Designing a minibinder for molybdopterin-guanine dinucleotide biosynthesis adapter protein

The target is molybdopterin-guanine dinucleotide biosynthesis adapter protein.

Target sequence: MSSDDPKRGTLTVLQVVGPSDTGKTTLLERLVEQFGERTDGRIATVKAIHHDVEPDTPGEDTHRHRTAGADTAIGITPSLSFRITPGGKGDDDVAALESVLADLERDGYDVALVEGFTAAGLPAVVLGTAGLHEAERERDGRVIAAGETADDVDLEAVLAYLTPR

Starting binder sequence: SRFEELMRRARRAGLAEDMLRAIRSLYDNFSARLAREPSEEIVRRFEEFLEVAYRIMEREIRRAERQ

In silico complex, binder last:
Amino acid sequence: MSSDDPKRGTLTVLQVVGPSDTGKTTLLERLVEQFGERTDGRIATVKAIHHDVEPDTPGEDTHRHRTAGADTAIGITPSLSFRITPGGKGDDDVAALESVLADLERDGYDVALVEGFTAAGLPAVVLGTAGLHEAERERDGRVIAAGETADDVDLEAVLAYLTPR
Amino acid sequence: SRFEELMRRARRAGLAEDMLRAIRSLYDNFSARLAREPSEEIVRRFEEFLEVAYRIMEREIRRAERQ
């Protein structure tokens, strides 16, 4: 395996923090679109989901595999693949996030956009007063941009942070 | 104004520039919104913002004064 893999293993992480009605998802959508228009880099999104969601269709073969006890079920369609592994973030959101980010970096992703996981204290876009309060956690976390809602954020400043130097 | 004075003092006290820009951005967003679409709800949210922003700035100012 060559050590000169073009992706060198450096992942830029950006967190978006704020209340649910400030447009966090809208901002992530815009960033993904604009990033793809500007670079050939790989971008991933990660979201904290606070209630259980069934991402597969009950009754489908892959759902039955997992329900029968498979440790991971993988579906591959003509256009996409998915992987579902039981076991979530449990009581330690930050540890689960760190594990996912490590995997993304290993897999050669350039950017990860993170919605939620406020306690992680990563470089962030701050939405609203609640987002500002969370970002206050000392000088450990960096604030990349801020606005009352997604529409108020300096998108160019965020994109400059996300693109390679 | 009190906001502008505290911004200057917080910068001198060493509050990070990105935090100062974040506070400024939110302040400007609220000010523009109040000029365009004033309401009691927006006033209340602005007051909440100011409470948080002033606490952040005053804390950093007090830290610097103790040194």

All structures and binding outcomes described here are predicted by computation, not measured in a laboratory.

Step 1. The replacement I56K puts lysine on the binder's third helix, where Ile56 rests against target Leu132 and Glu136. The variant is predicted to bind worse, so the starting sequence remains the working design. Lys56 still touches Leu132, hydrogen bonds to its backbone and forms a salt bridge with Glu136, but binder Arg55 loses its hydrogen bond to target His133. That loss, and the cost of partly burying a charge, may outweigh the new interactions.

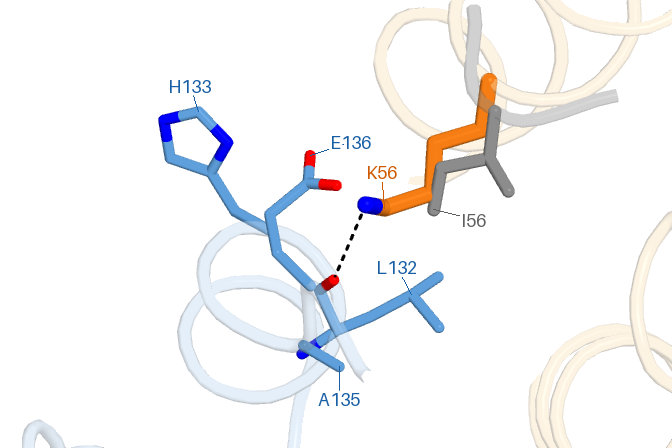
I56K beside target Leu132, His133 and Glu136, with the old side chain in gray, the new one in orange and target residues in blue. These views use one predicted model apiece and draw its polar contacts as dashes; some don't hold up in repeat predictions, and the text doesn't count them.

Step 2. D18E/I23T/R55V/R59Q alters both contacting helices. On the second, binder Asp18 hydrogen bonds to the backbone of target Val143, and Ile23 touches target Leu132. On the third, Arg55 and Arg59 pair with target Glu136, and Arg55 also bonds to target His133. The set is predicted to be severely damaging and is dropped. No reliable bound arrangement emerges, perhaps because Glu136 loses its positive partners while Leu132 loses nonpolar cover.

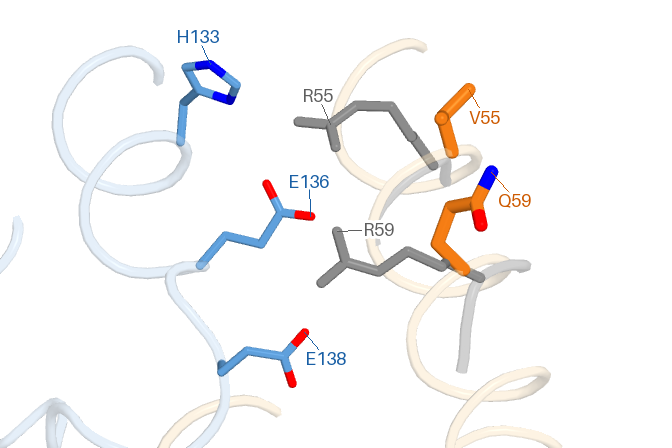
R55V/R59Q overlaid on the earlier design's pose, near target His133, Glu136 and Glu138.

Step 3. E48Y/V52F introduces aromatic rings on the third helix, where Glu48 grazes target Thr129 and Val52 meets target Thr129 and His133. Predicted affinity increases, and this becomes the working design. Tyr48 lies against Thr129, while Phe52 keeps valine's contacts and extends to target Leu132 and Glu136. This wider coverage may compensate for contacts lost by binder Met19, Ile23 and Arg55, although neither replacement is tested alone.

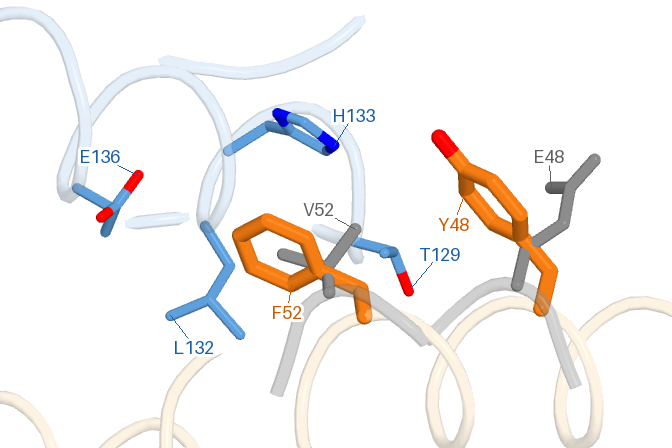
E48Y/V52F with target Thr129, Leu132, His133 and Glu136.

Step 4. R21Q/N29E/R33M changes the second helix. Binder Arg21 brushes target Val143, Asn29 hydrogen bonds to the backbone of target Glu148 and touches target Asp152, and Arg33 forms salt bridges with both acids. The variant ranks far lower and is set aside. Its position on the target is uncertain, but removing positive charge and adding a carboxylate beside an acidic patch plausibly creates repulsion.

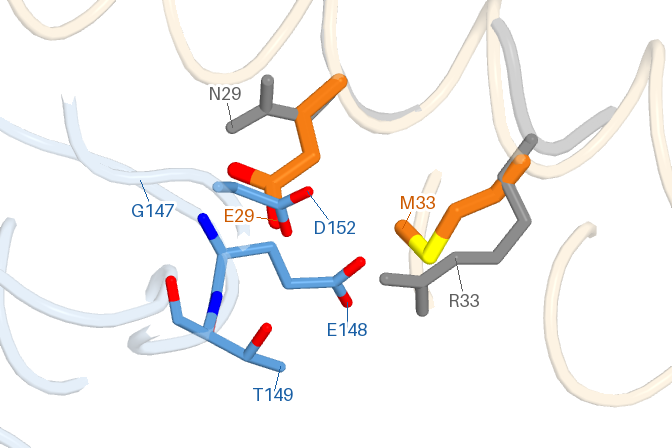
N29E/R33M superimposed on the earlier pose, beside target Glu148 and Asp152.

Step 5. D18V/R33Y/Y48Q/I56H replaces the binder residues that meet target Val143, the Glu148 and Asp152 pair, Thr129 and Glu136, respectively. It is predicted to destabilize the complex greatly, and the working design stands. There is no dependable structure to inspect. Valine cannot make aspartate's side-chain hydrogen bond and tyrosine cannot make arginine's salt bridges, so either loss could contribute.

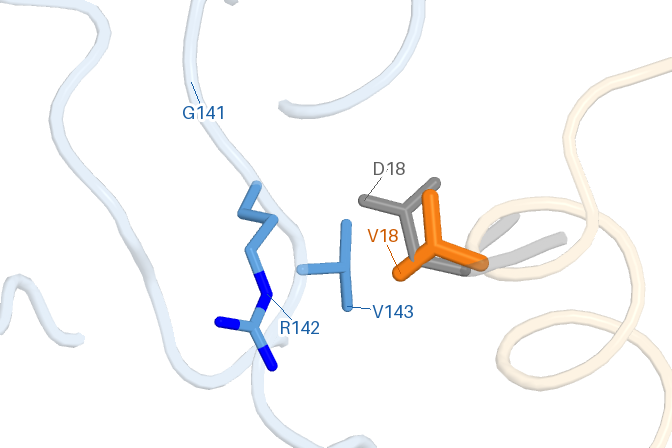
D18V placed on the earlier pose, near target Gly141, Arg142 and Val143.

Step 6. In F30K/R45N/Y48H/F49T, the outgoing Phe30 lies against target Glu148, Arg45 pairs with that acid, and Tyr48 and Phe49 cover target Thr129 and Leu132, respectively. Predicted affinity decreases sharply, and the set is discarded. The binder cannot be placed with confidence. Giving up nonpolar surface and a salt bridge together is a likely cause.

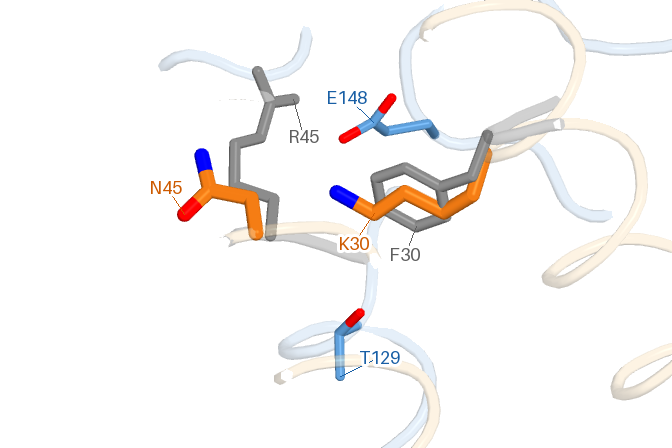
F30K/R45N laid over the earlier pose, with target Thr129 and Glu148.

Step 7. D18E alone lengthens binder Asp18, which touches target Val143 and hydrogen bonds to its backbone. The variant ranks lower, so aspartate stays. Glu18 preserves these interactions and also reaches target Arg142, so the contacts do not explain the result. One possibility is that a longer, more flexible side chain costs more to hold in place.

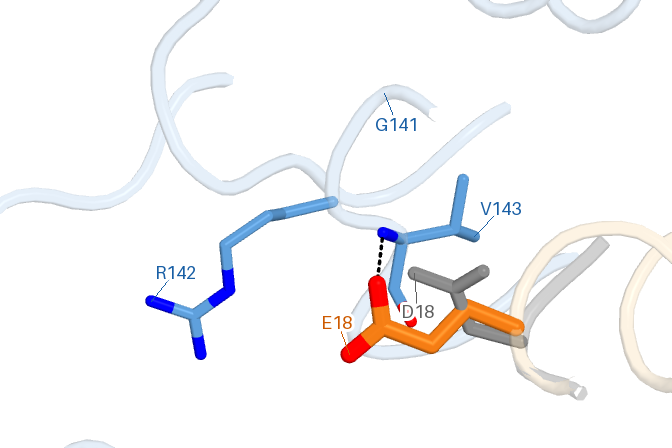
D18E next to target Gly141, Arg142 and Val143.

Step 8. D18Y/R55L exchanges the same aspartate at target Val143, along with binder Arg55, which now only skims target His133. The pair is predicted to bind far worse and is not kept. No trustworthy binding geometry results. Since Arg55 makes so little contact, swapping a short hydrogen bond acceptor for a bulky ring at position 18 is the likelier cause, though it is not isolated.

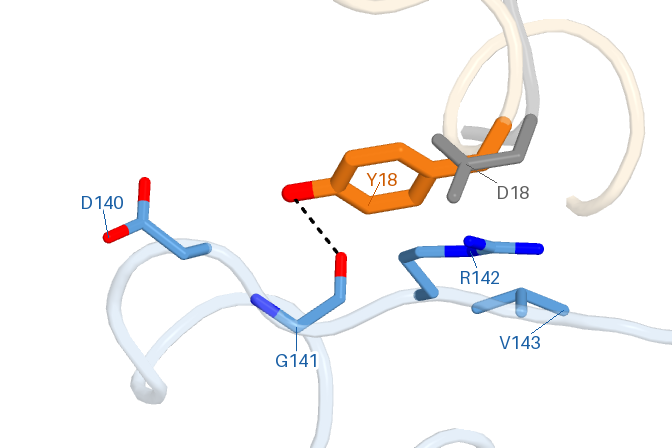
D18Y with target Asp140, Gly141, Arg142 and Val143.

Step 9. F30L trims binder Phe30, a second-helix residue resting on target Glu148. The replacement is predicted to be advantageous and joins the working design. Leu30 keeps the Glu148 contact, while binder Phe49 loses its contact with target Leu132. The contacts offer no clear explanation, but a smaller nonpolar group may fit more easily beside the glutamate.

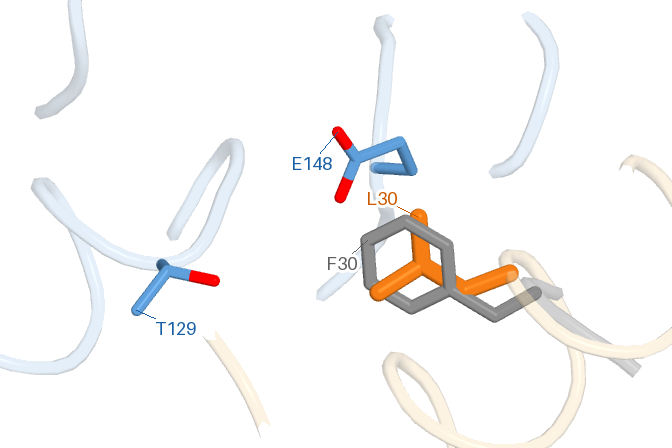
F30L alongside target Thr129 and Glu148.

Step 10. N29L/F49H/I56V involves binder Asn29, bonded to the backbone of target Glu148, Phe49, now against target Thr129, and Ile56, against target Glu136. The combination ranks much lower, leaving the working design unchanged. Its contacts cannot be assigned reliably. Leucine lacks asparagine's hydrogen-bonding amide, and the other replacements reduce nonpolar bulk, so several losses may add up.

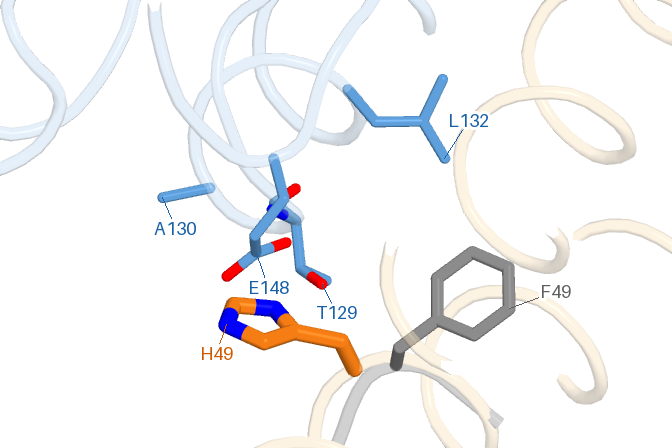
F49H overlaid on the earlier pose, among target Thr129, Leu132 and Glu148.

Step 11. N29Q keeps the amide but lengthens binder Asn29, which sits against target Glu148 and Asp152 and bonds to the Glu148 backbone. Predicted affinity decreases, and asparagine is retained. Gln29 hydrogen bonds with target Ala146, Glu148 and Asp152, and contacts shift along the helix: some appear, but binder Ser25 leaves Ala146 and Leu26 leaves target Gly128. Extra hydrogen bonds may not pay when they disturb how a helix sits.

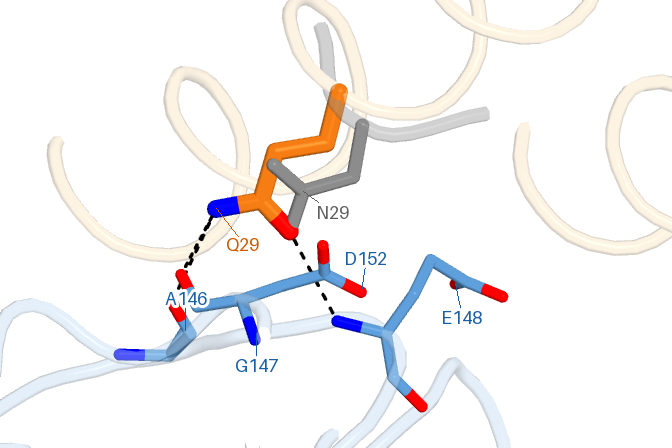
N29Q with target Ala146, Gly147, Glu148 and Asp152.

Step 12. N29K/F49Q/F52L changes the binder's asparagine at target Glu148, together with Phe49 on target Thr129 and Phe52 across target Thr129, Leu132 and His133. It is predicted to be highly damaging and is abandoned. The bound arrangement is unresolved. Lysine's charge might seem to suit the acidic patch, but losing a short amide and both rings probably costs more than any attraction returns.

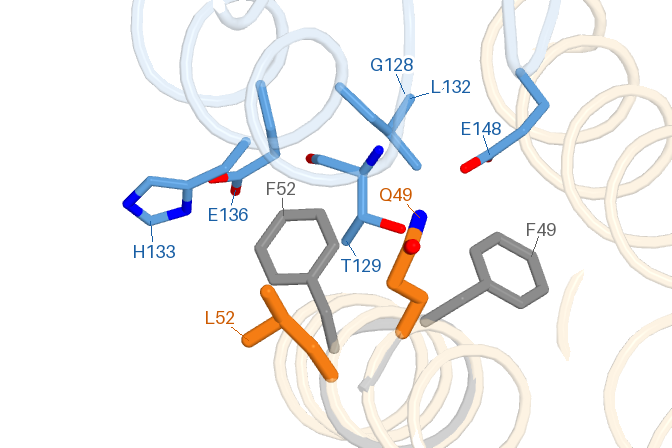
F49Q/F52L superimposed on the earlier pose, near target Thr129, Leu132 and His133.

Step 13. L26I moves the branch point of binder Leu26, which nestles against target Gly128, Leu132 and Gly147. The replacement is predicted to be tolerated, ranking about the same, and is not adopted. Ile26 touches the same residues, and binder Ile23 and Phe49 regain contact with Leu132. The surface left open by the glycines seems to accept either isomer, with no clear benefit from the restored contacts.

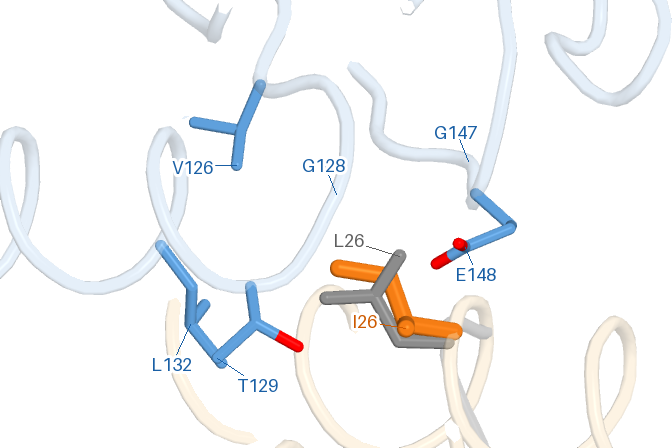
L26I among target Val126, Gly128, Leu132 and Gly147.

Step 14. N29K/L30Y/R33H faces the target's acidic patch, where binder Asn29 bonds to the Glu148 backbone, Leu30 touches Glu148 and Arg33 pairs with Asp152. The variant is predicted to bind much worse and is left behind. No convincing complex is obtained. The lost amide, the larger ring and histidine's mostly neutral side chain could each play a part.

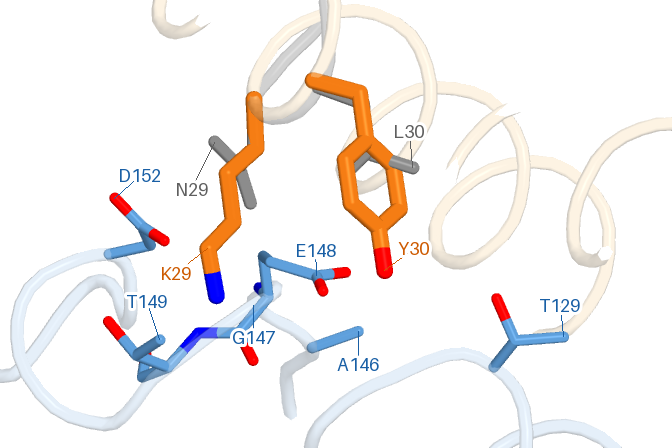
N29K/L30Y placed on the earlier pose, beside target Thr129, Glu148 and Asp152.

Step 15. R45L substitutes leucine for binder Arg45, which reaches from the third helix to form a salt bridge with target Glu148. This single replacement is predicted to destabilize the complex severely, so arginine stays. The binder no longer has a well-defined placement. Leucine is shorter and uncharged, which suggests that the salt bridge is an important anchor.

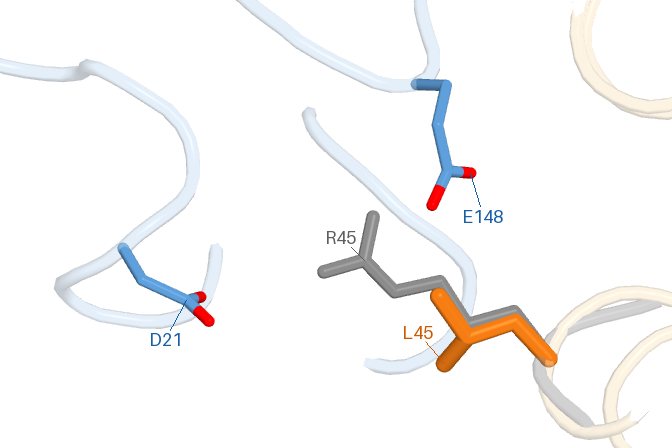
R45L laid over the earlier pose, with target Asp21 and Glu148.

Step 16. S25T/L26I/R33K makes conservative changes along the second helix. Binder Ser25 touches target Ala146, Leu26 meets target Gly128, Leu132 and Gly147, and Arg33 pairs with target Asp152. The set is predicted to stabilize the complex and becomes the working design. Thr25 stays on Ala146, Ile26 additionally reaches target Glu148, and Lys33 bridges Glu148 and Asp152. Binder Ile23 and Phe49 again touch Leu132. Because L26I alone is neutral, the gain probably involves Thr25, Lys33 or the combination.

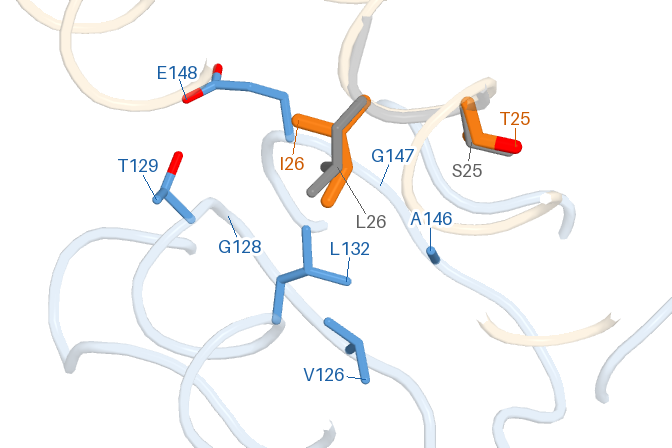
S25T/L26I with target Gly128, Leu132, Ala146, Gly147 and Glu148.

Step 17. L15M/M19L/Y48E/E60Q is spread across the binder. Leu15, in a loop, has no lasting target contact, Met19 lies against target Leu132, Ala135 and Glu136, Tyr48 rests on target Thr129, and Glu60 just reaches target Arg139. The variant ranks higher and is carried forward. Leu19 touches only Glu136, Glu48 grazes Thr129, and Met15 and Gln60 make no persistent contact. Binder Arg59 and Arg63 are no longer close to Arg139, so reduced repulsion may explain the gain. The return to Glu48 also suggests that the tyrosine from step 3 is dispensable.

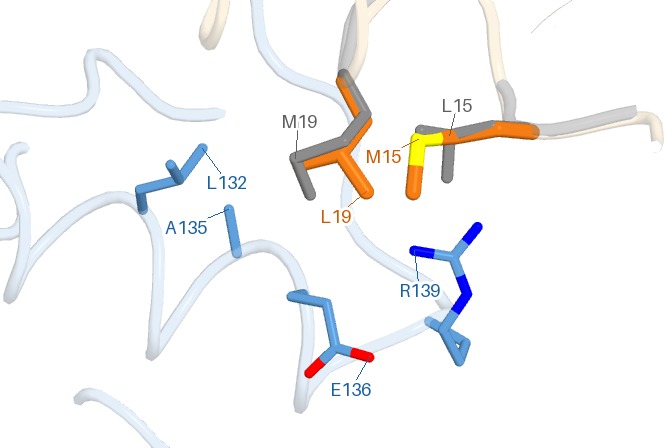
L15M/M19L with target Leu132, Ala135, Glu136 and Arg139.

Step 18. T25N/L30A/F49Y/F52L replaces binder Thr25 at target Ala146, Leu30 at target Glu148, Phe49 at target Leu132, and Phe52 across target Thr129, Leu132 and His133. Predicted affinity decreases steeply, and the working design is kept. The new contacts are too uncertain to read. Smaller side chains at positions 30 and 52 may leave gaps, while tyrosine may bring a hydroxyl into nonpolar surroundings.

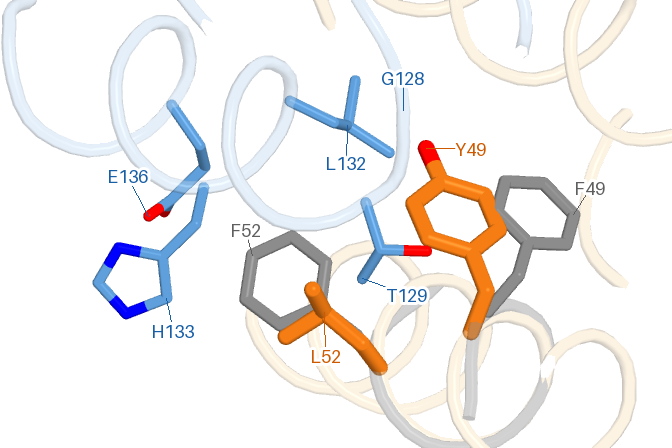
F49Y/F52L overlaid on the earlier pose, near target Thr129, Leu132 and His133.

The best design overall is the one from step 17, which is predicted to bind far better than the start and differs from it by L15M/M19L/S25T/L26I/F30L/R33K/V52F/E60Q.

Final binder sequence: SRFEELMRRARRAGMAEDLLRAIRTIYDNLSAKLAREPSEEIVRRFEEFLEFAYRIMERQIRRAERQ

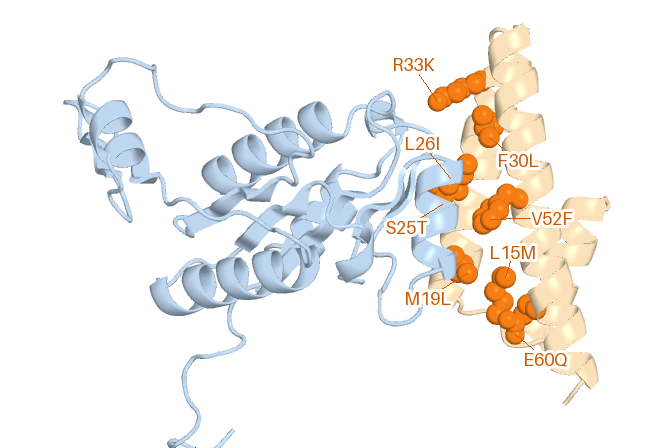
The whole final complex, with the target in pale blue, the binder in pale orange and side chains that differ from the start as orange spheres.

For this target, the predictions favor a nonpolar center on the binder's second and third helices. Binder Ile23, Phe49 and Phe52 cover target Leu132, with the Phe52 ring also spanning target Thr129 and His133. Leucine or isoleucine suits binder position 26 against the target's glycines, a small serine or threonine fits position 25, and leucine is preferred to phenylalanine at position 30.

Around that center, the predictions favor short hydrogen-bonding groups and complementary charge. Binder Asp18 and Asn29 engage the target backbone at Val143 and Glu148. Binder Arg45 pairs with target Glu148, Lys33 with target Glu148 and Asp152, and Arg59 with target Glu136, which binder Leu19 and Ile56 also flank.

The clearest things to avoid, each tested alone, are lengthening the binder side chains at 18 or 29, exchanging Arg45 for leucine and placing lysine at 56. Making the residues at 49 and 52 smaller or more polar than phenylalanine, removing the charge at 33 and crowding target Arg139 with positive groups also look unfavorable, though that evidence comes only from combined replacements.